Student: One aspartate on this target, a bacterial PIN domain-containing protein, sits at the end of a helix, ringed by nanobody side chains.

The target sequence is MRLLLDTHVVLWTLDDSPRLGTRARELMTARGAECFVSAVSFWEIAIKAGLRRKDFRVDADRLIEACLAAGLRLLPFAPAHAIRVARLPRHHADPFDRALVAQALVEPLTLLTRDAKLAPYGSVVRVA

The starting nanobody is EVQLVESGGGLVQAGGSLRLSCVASGIKLKFRRLAWYRQPPGNERDWVATITFLRTNYADSVKGRFTVSRDNAKNTLYLQMNSLEPEDTATYYCWDYREKIWGQGTLVTVSS

Folding the sequences together gives this model.
Amino acid sequence: MRLLLDTHVVLWTLDDSPRLGTRARELMTARGAECFVSAVSFWEIAIKAGLRRKDFRVDADRLIEACLAAGLRLLPFAPAHAIRVARLPRHHADPFDRALVAQALVEPLTLLTRDAKLAPYGSVVRVA
Amino acid sequence: EVQLVESGGGLVQAGGSLRLSCVASGIKLKFRRLAWYRQPPGNERDWVATITFLRTNYADSVKGRFTVSRDNAKNTLYLQMNSLEPEDTATYYCWDYREKIWGQGTLVTVSS
């Protein structure tokens, strides 16, 4: 299964957080599973670290290294992904989440998330 | 069966260095939150260090002297201990937060 991890799932995976549920762990570790992290997620994290959180002391280079060491594959964000965002129904307002959904539709990938508000986008989203 | 096996302990003079290993079997350490703890003679287990892919954290008493690391290909957790002090004398254990299991421990004795 080719999974696009949403931003929270990336961070919970790298930190082995109990917030990452058993089902998500099973999908990510299943034989032949490929896990991707989008440039969009790095952008979201950089914005949050730059705006408000001292406990988010930004080390973007270390975050990239951590993703690679964990075996996550990096996924660039291309114009085709950006254009697809305009065609999404307005089920969700968060621009980062909308960009991830669009990217998952275009590649294609399955977007793995804990956010049930994304479920209306259909089978492209796996809430786990 | 999931097992953690510590090794690398021994007798060392103050100021010296040791590298401890914790080899896992029955699980893969990838994506795991792992820790080193130590139990000084006659005392409770004290937290030493924790590692994930995202971060490492150390007890104040060892910060700057100890370094935790992992080798996922060897399924092994390491603890590099430098500038050892007699107060570092303890049995050292590795801990997996998800399985909630200990290894058997490896004894480190630091002589003055």
């Amino acid at each position: 299964m080719r999974l696009l991890l949403d931003t929270h799932v990336v961070l919970w995976t790298l930190d082995d957080s109990p917030r990452l549920g058993t089902r998500a762990r099973e999908l990510m570790t299943a034989r032949g599973a490929e896990c991707f992290v989008s440039a969009v997620s790095f952008w979201e994290i950089a914005i949050k670290a730059g705006l408000r959180r001292k406990d988010f002391r930004v080390d973007a280079d270390r975050l990239i290294e951590a993703c690679l060491a964990a075996g996550l594959r990096l996924l660039p964000f291309a114009p085709a992904h950006a254009i697809r965002v305009a065609r999404l129904p307005r089920h969700h307002a968060d621009p980062f989440d909308r960009a991830l959904v669009a990217q998952a539709l275009v590649e294609p990938l399955t977007l793995l998330t804990r956010d049930a508000k994304l479920a209306p986008y259909g089978s492209v989203v796996r809430v786990a | 069966e999931v097992q953690l096996v510590e090794s690398g302990g021994g007798l060392v003079q103050a100021g010296g260095s040791l590298r401890l290993s914790c080899v896992a079997s029955g699980i893969k350490l990838k994506f795991r939150r792992l820790a080193w703890y130590r139990q000084p003679p006659g005392n409770e287990r004290d937290w030493v260090a924790t590692i994930t892919f995202l971060r490492t954290n150390y007890a104040d008493s060892v910060k700057g002297r100890f370094t935790v690391s992992r080798d996922n290909a060897k399924n092994t957790l390491y603890l590099q201990m430098n500038s050892l002090e007699p107060e570092d004398t303890a049995t050292y254990y590795c801990w997996d937060y998800r399985e909630k299991i200990w290894g058997q421990g490896t004894l480190v004795t630091v002589s003055s």

How do they meet?

Tutor: Numbering each chain sequentially, without an antibody scheme, that aspartate is D15. The binder's R33 and R55 form salt bridges with it, T52 hydrogen-bonds to it, and L54 rests against it. Binder F31 and F53 cover a largely nonpolar surface around target A70. All structures and binding effects here are computed, and would take experiments to confirm.

Student: Could F53D give the binder a tighter hold?

Tutor: No, the predicted hold is far looser. In CDR2, F53 lies against target L14, A69 and A70, and its backbone hydrogen-bonds to that of L14. With aspartate, the binder has no reliable placement, probably because a small charged group suits this greasy patch poorly.

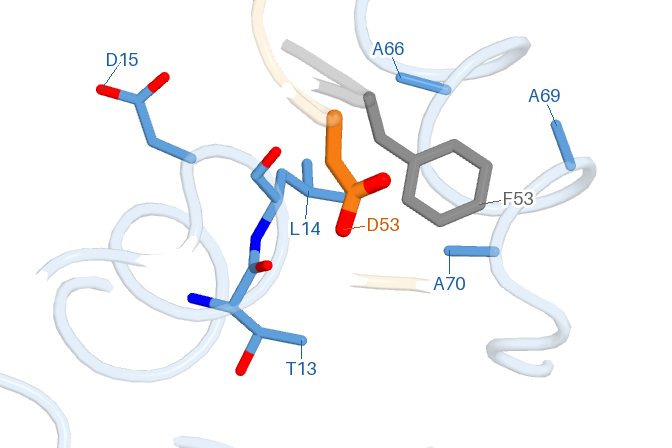
F53D is overlaid on the earlier pose, with the old side chain gray, the new one orange, and target residues including L14, A69 and A70 blue. These views use one predicted model apiece and draw its polar contacts as dashes; the description keeps to bonds found in a majority of the models.

Student: Does F31I+R32H impair binding?

Tutor: Yes, predicted binding is severely impaired. In CDR1, F31 nestles against target T13, T29 and A70, while R32 only grazes target D16. The variant's position is uncertain, and this step cannot separate the effects of its two replacements.

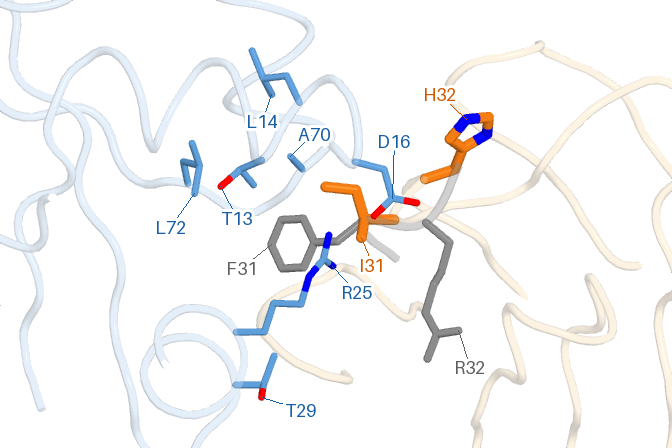
F31I+R32H is shown with target residues including T13, D16, T29 and A70.

Student: Does R32E improve binding, or is it a liability?

Tutor: It's a major predicted liability, leaving no convincing bound arrangement. Although binder R32 hardly reaches target D16, reversing its charge may create repulsion. The starting design remains the running best.

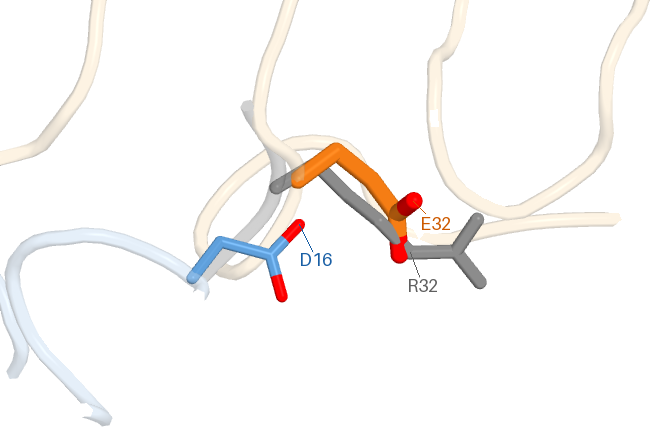
R32E is overlaid on the earlier pose beside target D16.

Student: I only have budget for variants that improve binding. Does F53Y qualify?

Tutor: It qualifies; predicted binding goes up. Tyrosine preserves the backbone bond to target L14 and the packing against L14, A69 and A70, while binder F31 gains contact with target M28 and L72. The added hydroxyl has no evident partner, so the benefit may come from subtly better seating. F53Y is carried forward.

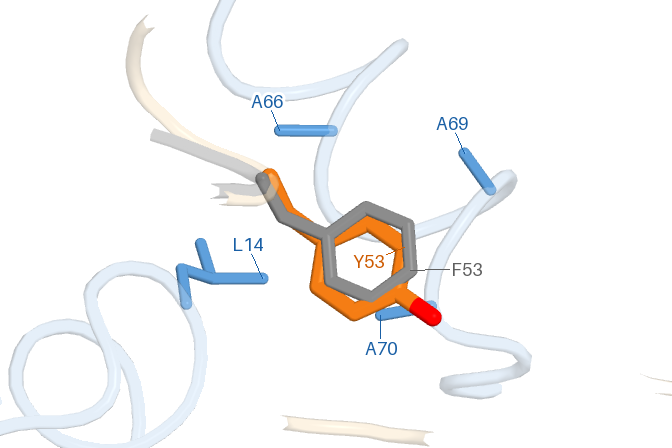
F53Y is shown with target L14, A66, A69 and A70.

Student: Could F31S tighten the hold?

Tutor: No, the modelled hold is much looser. Binder F31 now spans target T13, M28, T29, A70 and L72. Small, polar serine presumably cannot fill that space, and no dependable complex emerges.

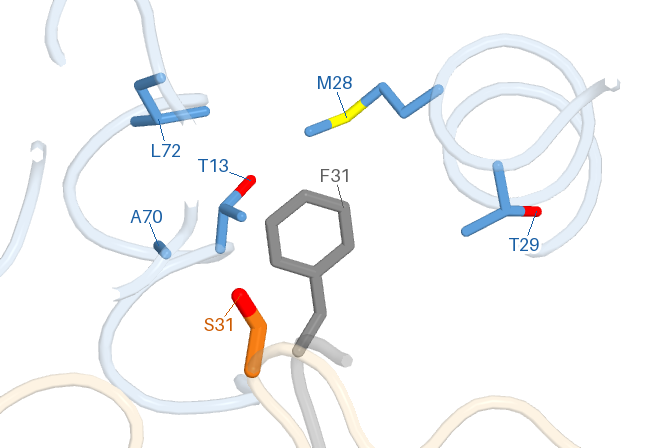
F31S is overlaid on the earlier pose among target T13, M28, T29, A70 and L72.

Student: Does T52R impair binding?

Tutor: Yes, computed binding is impaired. In CDR2, T52 hydrogen-bonds to target D15 and the backbone of L14. Arginine trades those bonds for a salt bridge with D15, and binder R55 stops packing against that aspartate. A short hydrogen-bonding group seems to fit better than another long cation.

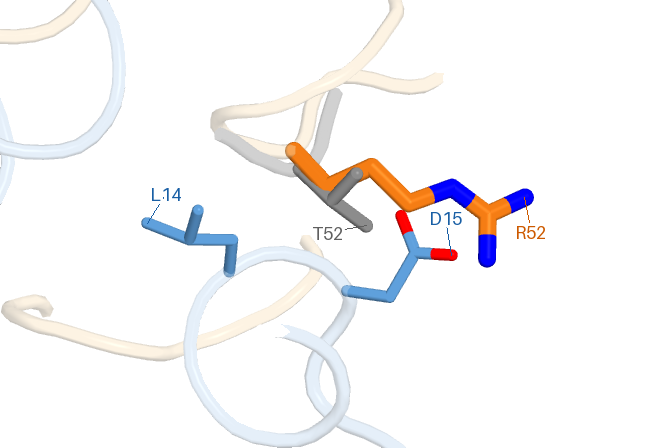
T52R is shown with target L14 and D15.

Student: Is N57D an improvement or a liability?

Tutor: Neither; it's predicted to be about neutral, so it isn't kept. Neither side chain at this CDR2 position makes lasting contact with the target. Binder R55 again loses its packing against target D15, suggesting that this loss alone doesn't explain the previous step.

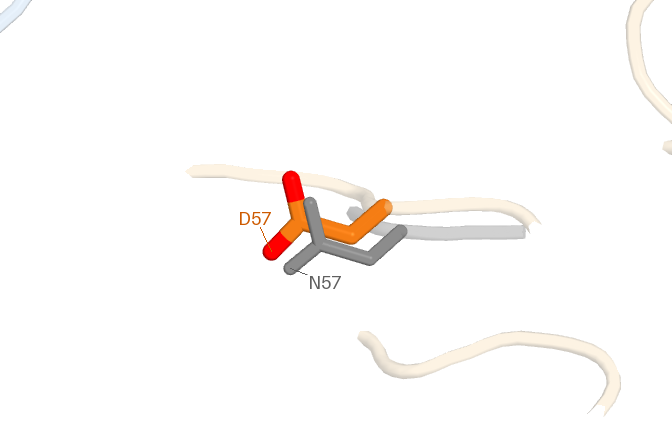
N57D is shown with no target residue near enough to draw.

Student: Does F31N+R33H earn a place in my budget?

Tutor: It doesn't; expected binding drops sharply. The pair removes binder F31's broadly packed ring and alters R33, which hydrogen-bonds to target D15's backbone and, through its own backbone, to D16. The variant cannot be placed reliably, and either replacement could be responsible.

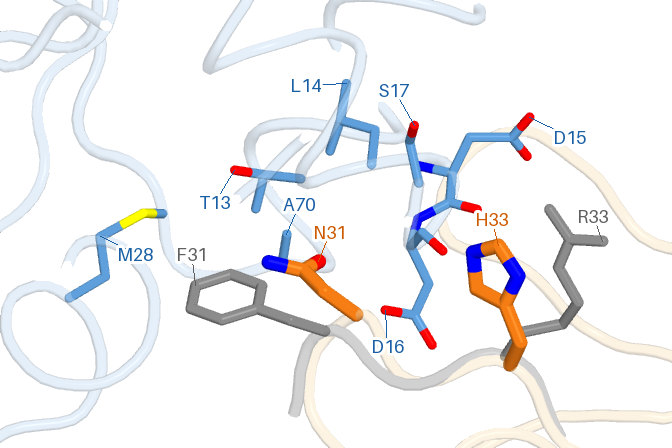
F31N+R33H is overlaid on the earlier pose near target T13, D15, D16, M28 and A70.

Student: Could L54Y give a tighter hold?

Tutor: No, a far looser one is predicted. In CDR2, L54 touches target L14 and D15 and shares a backbone hydrogen bond with L14. Tyrosine may be too bulky here, though its contacts are too uncertain to tell.

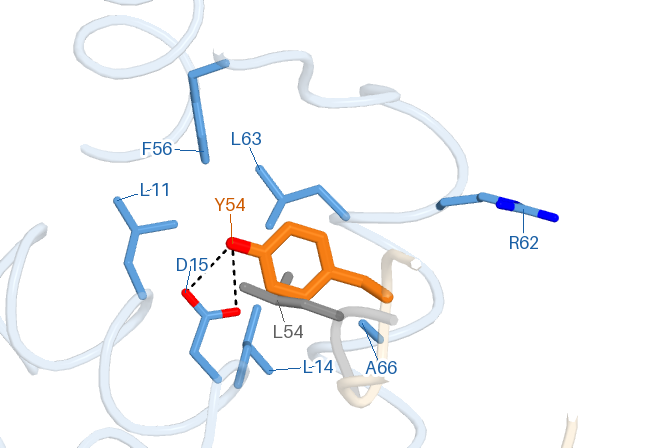
L54Y is shown with target residues including L11, L14, D15 and R62.

Student: Does K30R impair binding?

Tutor: No, it improves predicted binding. Lysine at this CDR1 position only brushes target A70, whereas arginine hydrogen-bonds to the backbones of A70 and G71 and leans on G71. Its broad guanidinium group plausibly suits the carbonyls exposed where the helix ends. K30R joins F53Y in the running best.

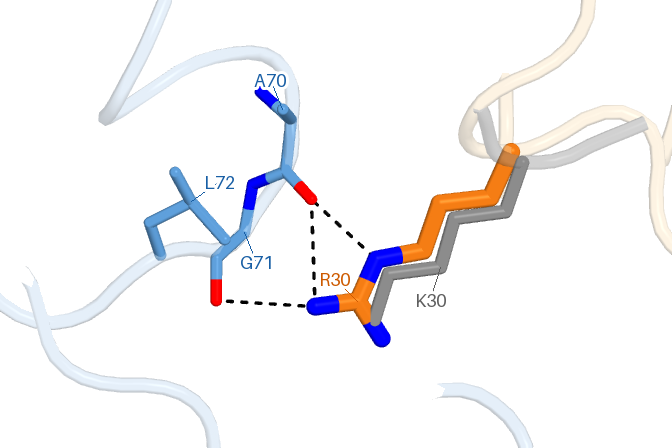
K30R is shown with target A70, G71 and L72.

Student: Does R32K help, or is it a liability?

Tutor: Neither; modelled binding is about the same, and the binder keeps R32. Both side chains merely skim target D16. Alongside R32E, this suggests that charge matters more here than exact shape.

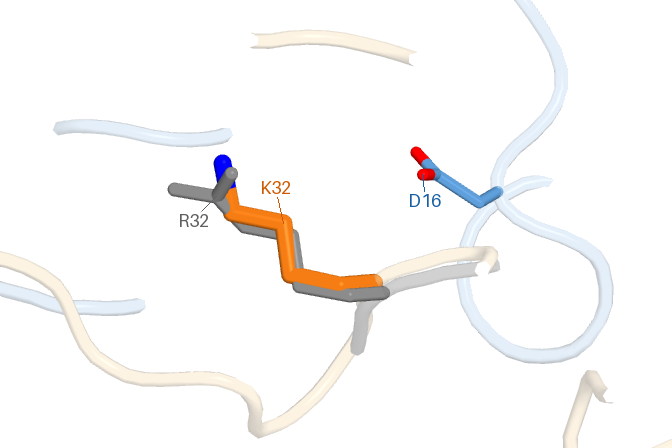
R32K is shown beside target D16.

Student: Would R33F qualify for my budget?

Tutor: It wouldn't; predicted binding falls steeply. Binder R33 makes a salt bridge with target D15, hydrogen-bonds to its backbone, and also engages D16. Phenylalanine yields no trustworthy arrangement, perhaps because a rigid nonpolar ring is a poor neighbour for these aspartates.

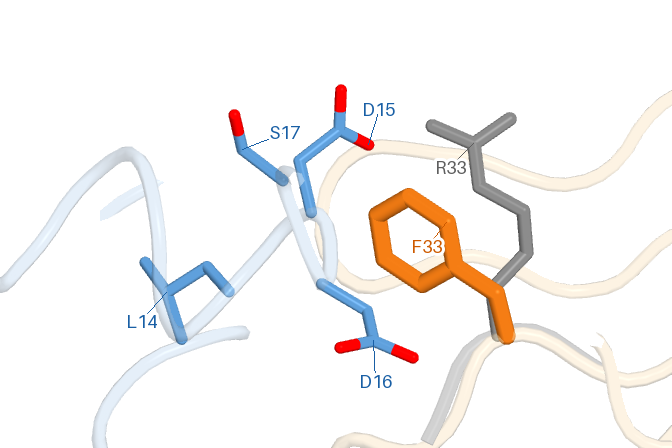
R33F is overlaid on the earlier pose near target L14, D15, D16 and S17.

Student: Could L54F tighten the binder's hold?

Tutor: No, the computed hold is far looser. Phenylalanine retains leucine's packing against target L14 and D15, reaches L11, L63 and A66, and hydrogen-bonds through its backbone to target R62. These contacts don't explain the decline. Since tyrosine also fares badly, an aromatic ring may strain the fit.

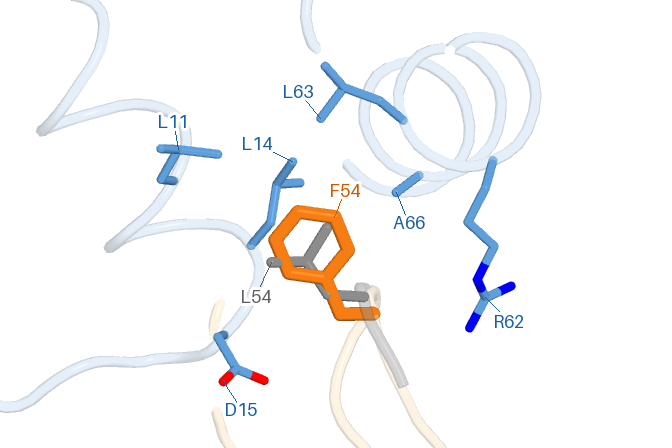
L54F is shown with target L11, L14, D15, R62, L63 and A66.

Student: Does R33K+E99D impair binding?

Tutor: No, binding is predicted to improve, and both replacements enter the running best. Binder K33 keeps the backbone hydrogen bond and packing with target D16 but gives up arginine's bonds to D15. Position 99, in CDR3, has no persistent target contact before or after. Meanwhile, binder L54 gains a backbone hydrogen bond to target R62. A small shift in seating might help, but neither replacement can be credited alone.

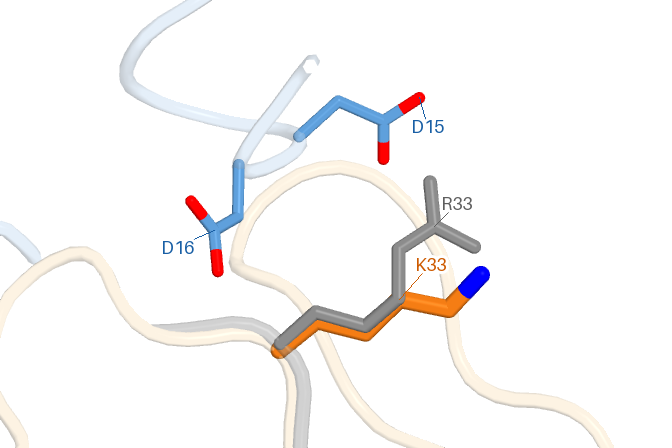
R33K is shown with target D15 and D16.

Student: Does R98E improve binding, or is it a liability?

Tutor: It's a large predicted liability. In CDR3, R98 forms a salt bridge with target D16 while lying against the like-charged target R25. Glutamate reverses this, pairing with R25 but sitting near D16. Binder L54's backbone bond also switches from target R62 to L14. Complementing D16 appears to matter more than complementing R25.

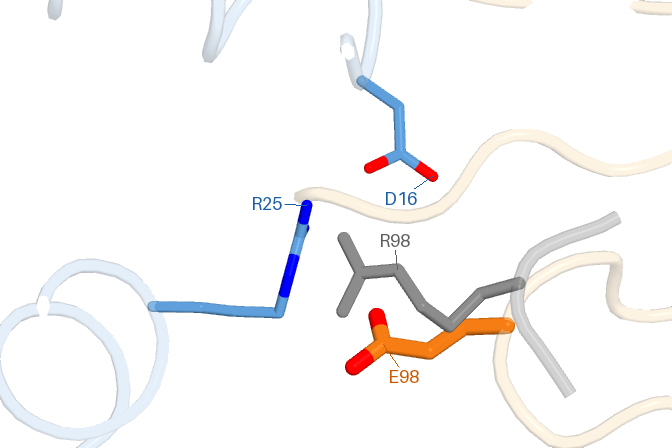
R98E is shown with target D16 and R25.

Student: Does R30K qualify for my budget in this background?

Tutor: It doesn't; predicted binding goes down. Restoring lysine exchanges the hydrogen bonds to the target's A70 and G71 backbones for a glancing touch on A70. Binder Y53 also loses contact with target A66, and binder L54 its bond to target R62. Binder T52 and L54 regain bonds to target L14's backbone, apparently without compensating. Arginine stays.

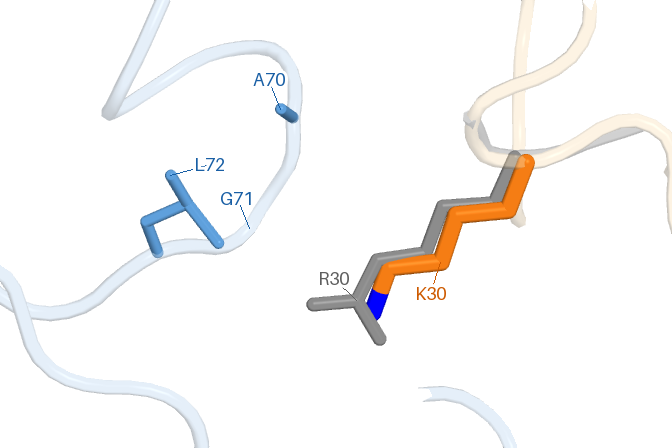
R30K is shown with target A70, G71 and L72.

Student: Which design is best overall?

Tutor: The one carrying K30R+R33K+F53Y+E99D, predicted to bind far better than the start. Its confidently modelled interface also includes a hydrogen bond from framework N72 to target A69's backbone.

Its sequence is EVQLVESGGGLVQAGGSLRLSCVASGIKLRFRKLAWYRQPPGNERDWVATITYLRTNYADSVKGRFTVSRDNAKNTLYLQMNSLEPEDTATYYCWDYRDKIWGQGTLVTVSS

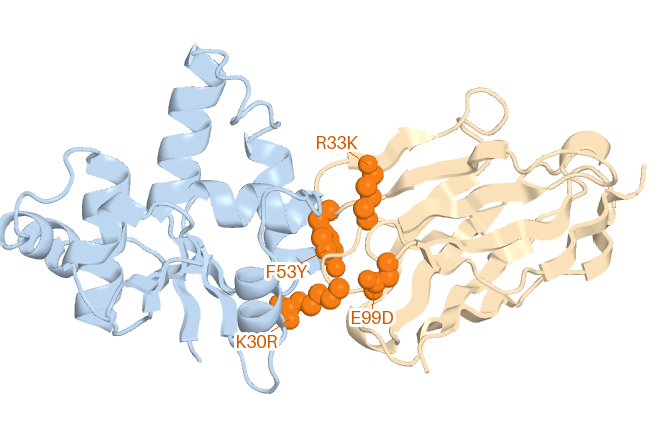
The whole complex shows the target in pale blue and the binder in pale orange, with the K30R+R33K+F53Y+E99D side chains as orange spheres.

Student: So what does this target want from a binder?

Tutor: The predictions favor aromatic rings over its nonpolar surface, with binder F31 against target M28, A70 and L72, and binder Y53 against target L14, A66 and A69. At binder position 30, they prefer arginine for reaching the backbone of target A70 and G71.

Around target D15 and D16, they favor the binder's compact T52 amid positive side chains: R98, arginine or lysine at 32, and K33, whose advantage appears only together with D99. Binder R55 also pairs with D15, though no step varies it.

On the binder, they argue against acids at 32, 53 or 98, small polar residues at 31, arginine at 52 and phenylalanine at 33. At 54 they favor leucine over an aromatic ring, even one that touches more of the target.